# Editing a minibinder against a DUF1036 protein

The starting design was a helical minibinder of 90 residues, set against a DUF1036 domain-containing protein from Nakamurella sp. PAMC28650.

Target sequence: MPMQLCFQNNYSSPLSVAVMWWNPDGCGDYGNWGTRGWWNLNPGETVHTDVWTANRYFYFYAEAWDGGVWSGPYGAQVPYESFDSCAGIGSTADHVVGMREVDAGWWFWSYATYTVGLS

Starting binder sequence: DEELAELKKLDPKKLFKIADKYEAKLKPDSKDWKKAFDEMEQDVLKLAKKEGVSVKKVRKVFKKWLKNFKKYVAAAKKEKKRKKKRKKKQ

Here is the predicted structure of the unmutated complex.
């Protein structure tokens, strides 16, 4: 079943999140992967994003005001400002981050918001 | 979640076979996604009857899933609109 991506700030500092997800409807001309950000969360906040995916995998990057980073090996161009784009749309003006892969699993029979807890 | 727990009593191998049958048709841009969803429901209800799992509770799970799937379809339509905006700005 498709799921709504959610993020919860279980960390001690405000943080910002960017996502990369399978989005052929929005990004079919650019390799099918969407990128969007930023969701800003104070400690203890949860956001229910407008991102929905039926894919087993999605990716995120987060950075906190105090220097904490949630990253991985999957490169993605993300502007510093709020954005809605596709991974295949290249920009030399944007910075590149390493995104972390989330294996949300193949849970076909669950109605799910999928929440990533950031701590 | 009592209803979802009842569904999970079904043989998972048989559930995955049903899911695989409909995976390609359950795309949000398919004109036939609702038909495929309803057919998948009927296959799972037949399995529930055969395995002695509550058909009533399984129907309630499918009602919740349909509401969620409609939200996904709506989100997919918004993504297509964003795609059109990107093409106009290029």
């Amino acid at each position: 079943m498709p799921m709504q991506l959610c993020f919860q700030n279980n960390y001690s500092s405000p943080l910002s999140v960017a996502v990369m997800w399978w989005n052929p409807d929005g990004c079919g001309d650019y390799g099918n992967w969407g990128t969007r950000g930023w969701w800003n969360l104070n400690p203890g906040e949860t956001v229910h994003t407008d991102v929905w995916t039926a894919n087993r995998y999605f990716y995120f990057y987060a950075e906190a005001w105090d220097g904490g980073v949630w990253s991985g090996p999957y490169g993605a161009q993300v502007p510093y400002e709020s954005f809605d784009s596709c991974a295949g749309i290249g920009s030399t003006a944007d910075h590149v981050v390493g995104m972390r892969e989330v294996d949300a699993g193949w849970w076909f029979w669950s109605y799910a918001t999928y929440t990533v807890g950031l701590s | 979640d009592e209803e979802l727990a009842e569904l999970k009593k079904l043989d998972p191998k048989k559930l995955f076979k049903i899911a695989d049958k409909y995976e390609a048709k359950l795309k949000p841009d398919s004109k036939d996604w609702k038909k495929a969803f309803d057919e998948m429901e009927q296959d799972v209800l037949k399995l529930a009857k055969k395995e002695g799992v509550s058909v009533k509770k399984v129907r309630k799970v499918f009602k919740k899933w349909l509401k969620n799937f409609k939200k996904y379809v709506a989100a997919a339509k918004k993504e297509k609109k964003r795609k059109k905006k990107r093409k106009k700005k290029q």

The structures and binding effects described here, however plausible, were computed rather than measured.

The binder's fourth helix made most of the interface. Its W65 lay against target W109, S110 and Y111, its F69 covered target M1 and P2, and its N68, K71, Y72 and A75 gathered around target W52. Farther along, the contacts turned polar: binder E79 formed a salt bridge with target R36, while binder R82, R86 and K87 paired with target aspartates. The first two helices rested on the target's aromatic loop, from W106 to S110.

Each design below was made from the best one so far, called the baseline, and compared with it.

## 1. A19H+E79Q

The prediction was that A19H+E79Q might render the binder less potent than the baseline at binding the target. Binder Q79 lost the glutamate's salt bridge to target R36 and hydrogen bond to target N23. Binder H19 gained a hydrogen bond to the target M1 backbone, but the pose shifted and binder L7 and L15 left target W109. Either the lost charge or the added bulk could have been responsible.

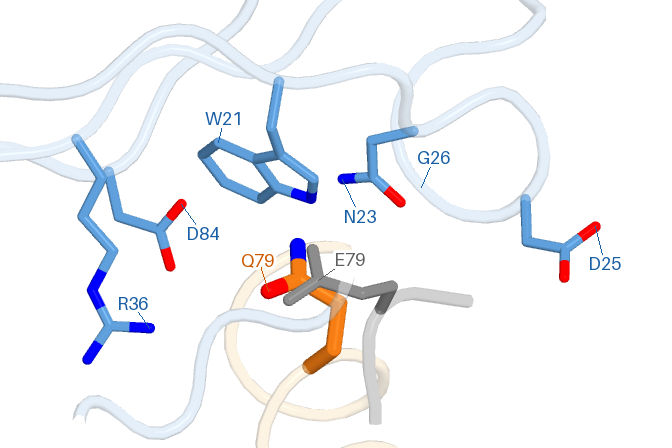
E79Q is shown with the old side chain in gray, the new one in orange, and target residues including N23, D25 and R36 in blue. Throughout, dashed lines are the polar contacts of just the one model drawn; the description keeps to bonds found in a majority of the models.

## 2. L15I+A76G

As a variant of the baseline, L15I+A76G was predicted to be about as effective a binder. Binder residue 15 traded target W109 for F108, plausibly one hydrophobic contact for a similar one. Binder G76 only grazed target D25, as the alanine had. Neither edit was kept.

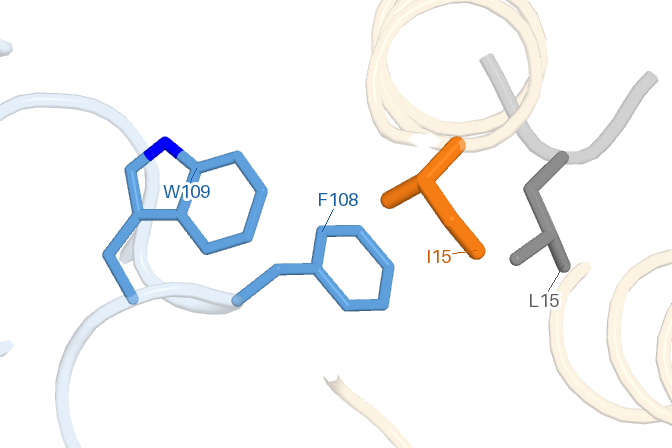
L15I is shown beside target F108 and W109.

## 3. A19L+V44I

A19L+V44I in the binder was computed as likely on par with the baseline. Binder L19 retained the alanine's contact with target F108, while I44 gave up the valine's marginal touch on target W109. Binder L4 took over from L7 against that tryptophan. The larger side chains apparently fitted without adding much, and the baseline stood.

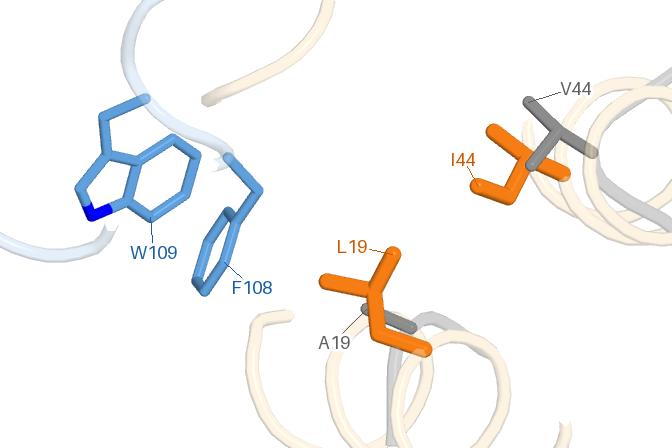
A19L+V44I is shown with target F108 and W109.

## 4. L7T+K8Q

L7T+K8Q seemed to leave predicted affinity intact. Binder T7 lost the leucine's contact with target W109, and Q8 exchanged the lysine's contact with target W107 for a hydrogen bond to the W109 backbone. Binder L15 also left W109, but binder L4, M40 and V61 found new contacts along the aromatic loop. Gains may have offset losses, and the edits were set aside.

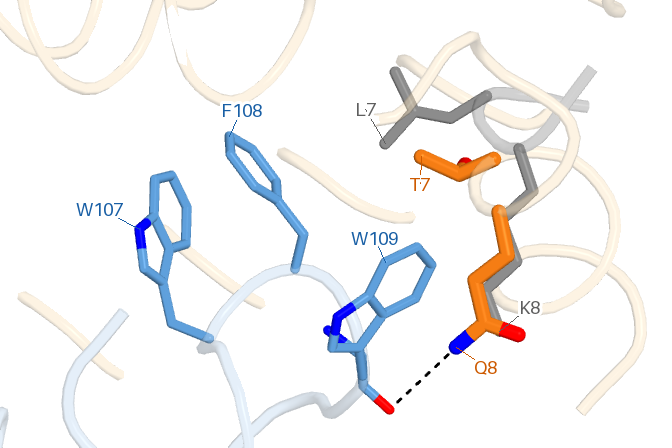
L7T+K8Q is shown near target W107, F108 and W109.

## 5. F16R+A76S

F16R+A76S appeared to improve modelled binding to the target. Where alanine had only brushed target D25, binder S76 formed a hydrogen bond, a natural pairing of a small hydroxyl with a carboxylate. Binder R16 lost the phenylalanine's contact with target W106 and found no lasting partner. The serine offered the clearer explanation, although neither edit was tested alone. Both were carried into the new baseline.

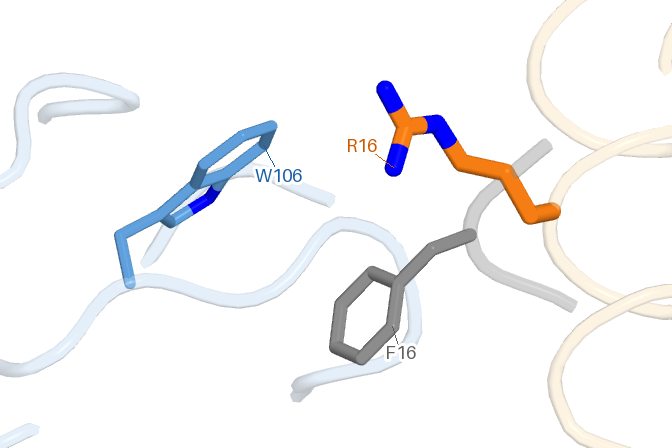
F16R is shown with target W106.

## 6. W65E+E79D

Modelling suggested that W65E+E79D might render the binder far less potent than the baseline. The variant could not be placed reliably, so only the old contacts offered clues. Binder W65 had rested against target W109 and Y111, which would probably make poor neighbors for a carboxylate. E79D preserved the charge but shortened the side chain, perhaps limiting its reach toward target N23 and R36.

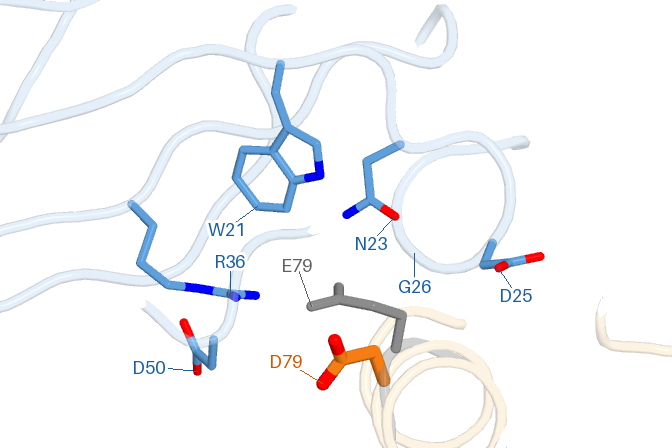
E79D is laid onto the earlier design's pose, near target N23, D25 and R36.

## 7. F69M+R86Q

As a variant of the baseline, F69M+R86Q was a weaker binder in the prediction. Binder R86 had formed a salt bridge with target D84, hydrogen-bonded to the G26 backbone and lain along S85 and C86. Glutamine, shorter and neutral, made only glancing contacts. Binder M69 kept target P2 but lost M1, and binder R82 lost its salt bridge to target D50, so both edits may have contributed.

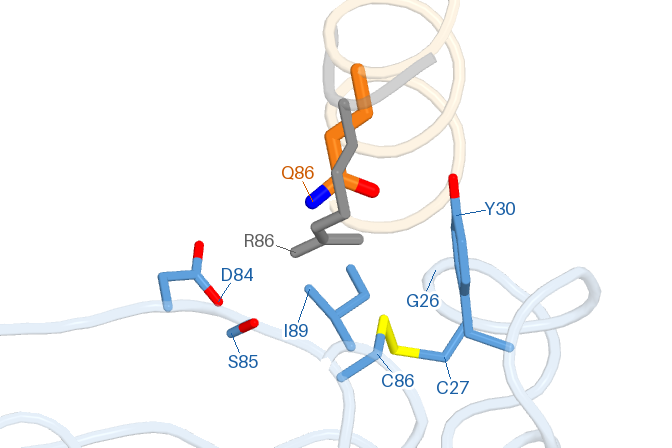
R86Q is shown among target G26, D84, S85 and C86.

## 8. L15V+L26F

With L15V+L26F, the binder was expected to be roughly level with the baseline. Binder residue 15 moved from target W109 to W106 and F108. Binder F26 settled against target W107, whereas the leucine had only skimmed target M1. Rearranging hydrophobic contacts on this loop again seemed to bring no net benefit, and neither edit was retained.

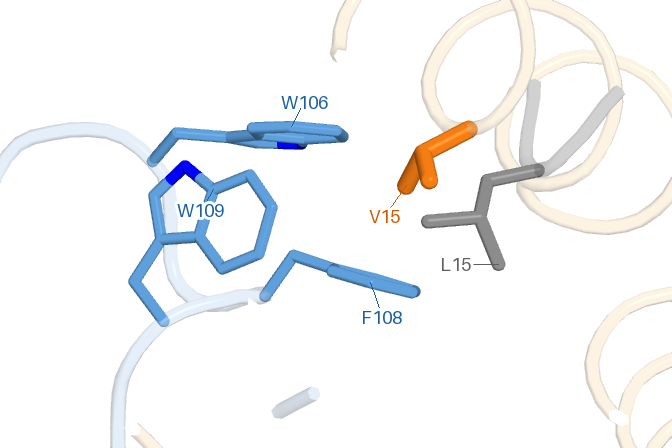
L15V is shown beside target W106, F108 and W109.

## 9. S76R+E79R

S76R+E79R seemed to diminish predicted affinity sharply. No dependable arrangement of the complex emerged. In the baseline, binder S76 had bonded to target D25 and binder E79 had paired with target R36. Reversing the charge at 79 presumably set arginine against arginine, while R76, though complementary to D25 in charge, may have been too large.

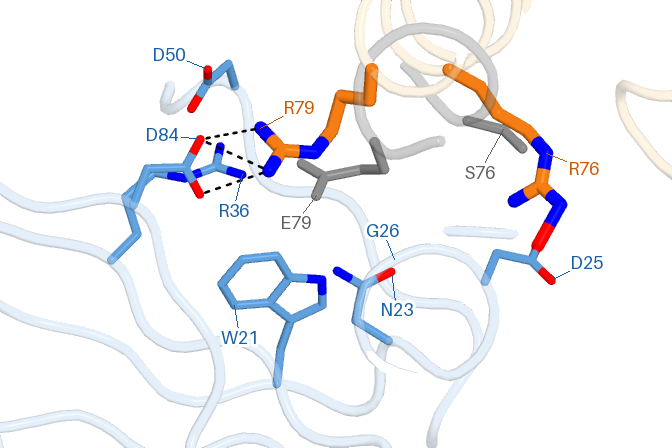
S76R+E79R is shown with target N23, D25, R36 and D84.

## 10. W65E+N68H

W65E+N68H appeared to impair computed binding severely. The binder's position was too uncertain to read new contacts. Its N68 had leaned on target W52, and its W65 on target W109 and Y111. Glutamate at 65 had now accompanied a large drop with two different partner edits, suggesting that this aromatic patch suited it poorly, without clearing H68.

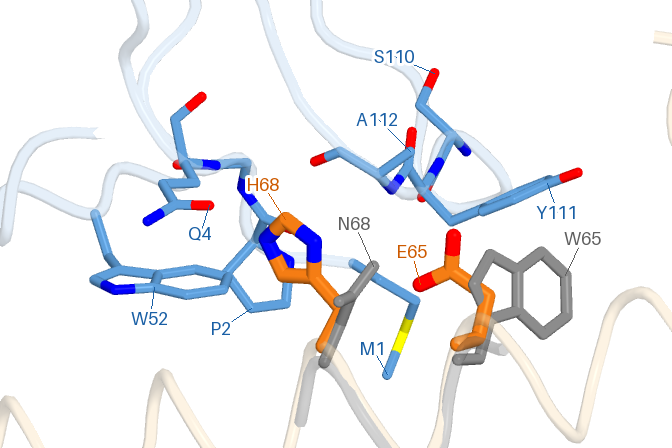
W65E+N68H is laid onto the earlier design's pose, near target M1, W52, S110 and Y111.

## 11. F69N+A75V

F69N+A75V was modelled as likely a much poorer binder than the baseline. It yielded no trustworthy pose. Binder F69 had covered target M1 and P2, a nonpolar surface that a small amide would probably cover badly. Binder A75 had sat against target W52, where a branched valine might have been crowded.

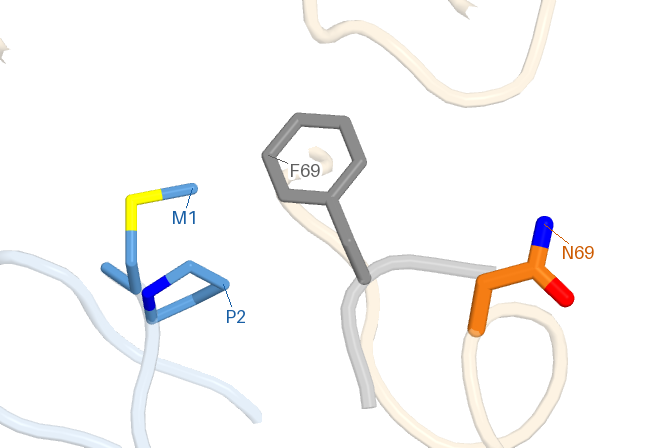
F69N is laid onto the earlier design's pose, beside target M1 and P2.

## 12. D29S+W65F

By prediction, D29S+W65F might render the binder more potent than the baseline. Binder F65 kept the tryptophan's contacts with target W109 and Y111 and added M1 and S110. Binder A19, L26 and F62 also gained contacts with target W106, F108 and W109, respectively, so the smaller ring may have let the surfaces fit more closely.

Binder D29 had made no stable contact in the baseline, and S29 lightly touched target D25. Removing a negative charge near that aspartate could also have helped. Both edits joined the baseline.

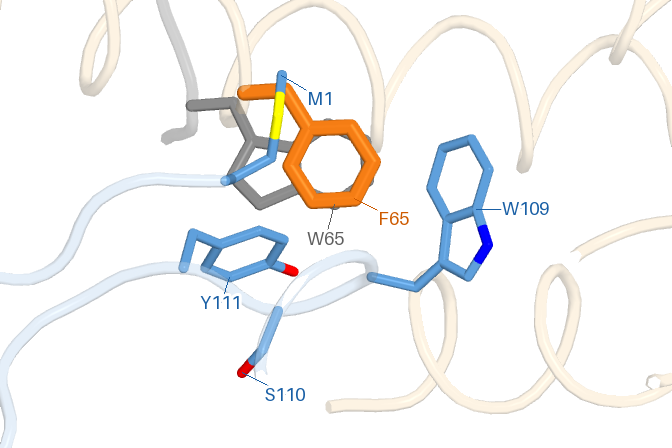
W65F is shown among target M1, W109, S110 and Y111.

## 13. Y72F+E79G

As a variant of the baseline, Y72F+E79G was predicted to be a far weaker binder. Binder F72 retained the tyrosine's contacts with target P2, W52, T53 and A54, but G79 lost the glutamate's hold on target N23, D25 and R36. The pose shifted, separating binder A75 from target W52 and breaking hydrogen bonds made by binder R86 and Q90. The glycine therefore looked the likelier cause.

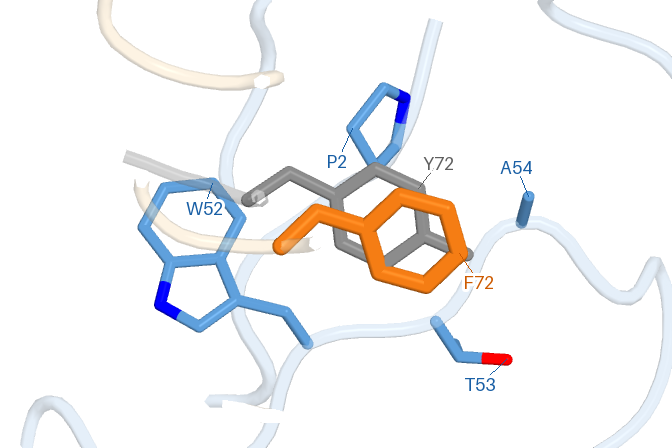
Y72F is shown with target P2, W52, T53 and A54.

## 14. R16K+F37Y

R16K+F37Y was computed as likely a poorer binder than the baseline. Binder R16 had come to rest on target W106 in this baseline, and lysine did the same. Binder Y37 kept little of the phenylalanine's contact with target M1, and binder L15, I18 and A19 lost interactions with the aromatic loop. The added hydroxyl may have disturbed a nonpolar fit, though the lysine could not be excluded.

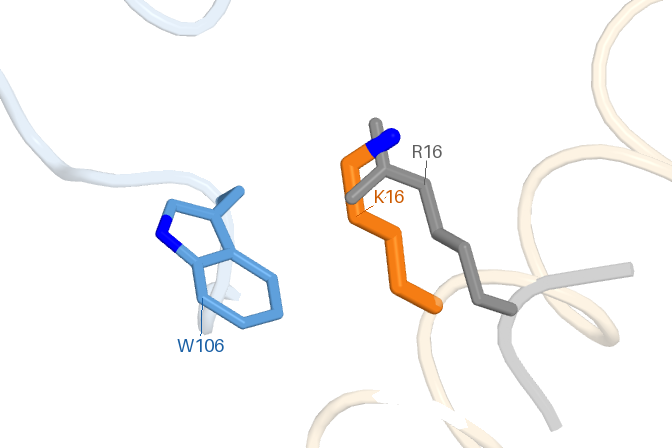
R16K is shown beside target W106.

## 15. F69V+E79N

F69V+E79N seemed to diminish modelled affinity greatly. Binder N79 hydrogen-bonded to target N23 and R36 but lost the salt bridge and the contact with D25. Binder V69 still met target P2, while binder F37 left target M1. Neutral hydrogen bonds may have been a poor substitute for a charge pair, and the smaller side chain at 69 may have added to the cost.

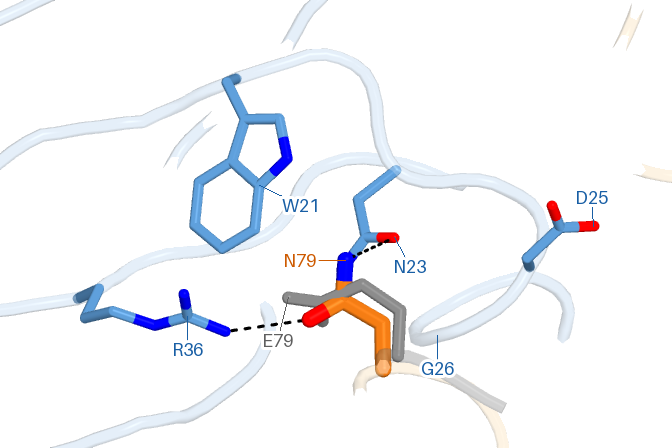
E79N is shown near target N23, D25 and R36.

## 16. D1W+S76Y

D1W+S76Y appeared to impair predicted binding heavily. The complex could not be modelled with confidence. The edits replaced binder D1, which had hydrogen-bonded to target Y111, and binder S76, which had bonded to target D25. Tyrosine, like arginine earlier, may have been too bulky at 76, although the effect of the new tryptophan remained unknown.

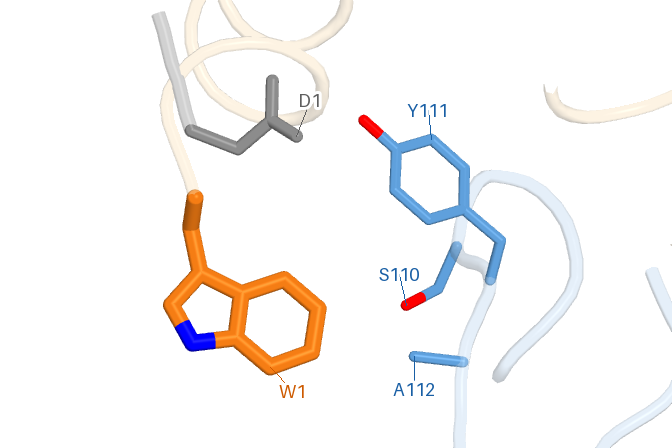
D1W is laid onto the earlier design's pose, beside target S110, Y111 and A112.

## 17. K8R+L15V

As a variant of the baseline, K8R+L15V was expected to be a weaker binder. Binder R8 lay against target W109 and bonded to its backbone, where lysine had hardly reached. Binder V15, however, gave up the leucine's packing and backbone hydrogen bond with W109 for contacts with target W106 and F108. Binder L7, I18 and A19 also left W109. Since L15V had been tolerated in design 8, its effect may have depended on the partner edit or the changed baseline. Neither edit was kept.

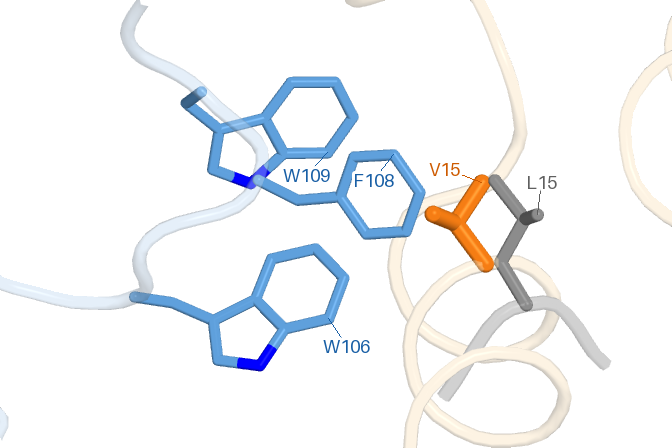
L15V is shown with target W106, F108 and W109.

## What this target wanted from a binder

The best was design 12, which carried F16R+D29S+W65F+A76S and was predicted to bind far better than the start.

Final binder sequence: DEELAELKKLDPKKLRKIADKYEAKLKPSSKDWKKAFDEMEQDVLKLAKKEGVSVKKVRKVFKKFLKNFKKYVAASKKEKKRKKKRKKKQ

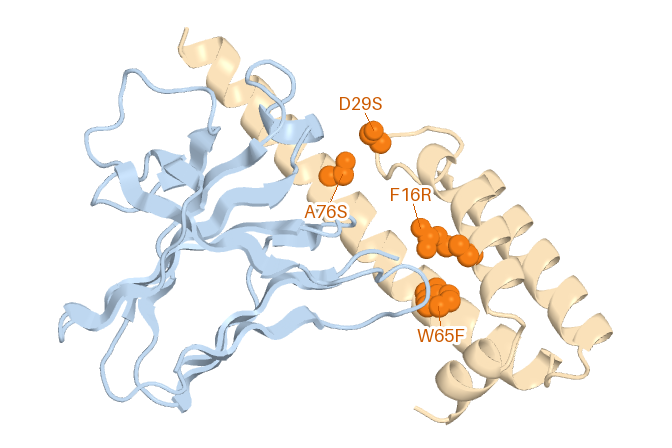
The whole final complex is shown with the target in pale blue, the binder in pale orange, and side chains that differ from the start as orange spheres.

The predictions favored a long helix with an aromatic stretch followed by a polar one. At binder position 65 they favored a ring against target W109 and Y111, with phenylalanine in the best design and glutamate only in much poorer ones. They also favored keeping binder F69 against target P2, since designs with methionine, asparagine or valine there all fell back. Binder N68, K71, Y72 and A75 enclosed target W52, and binder F37 covered target M1.

In the polar stretch, the predictions favored a small hydrogen-bond donor at binder 76 facing target D25, glutamate at 79 facing target N23 and R36, and arginine at 86 facing target D84. Every design that replaced E79 lost predicted affinity, whether the charge was removed, reversed or held on a shorter side chain. Hydrophobic swaps at binder 15, 19, 26 and 44 were often tolerated but brought no gain.

Because edits always came in pairs, these preferences remained inferences. On balance, the predictions favored preserving the salt bridges and avoiding negative charge at binder 65, loss of the ring at 69, and bulk at 76.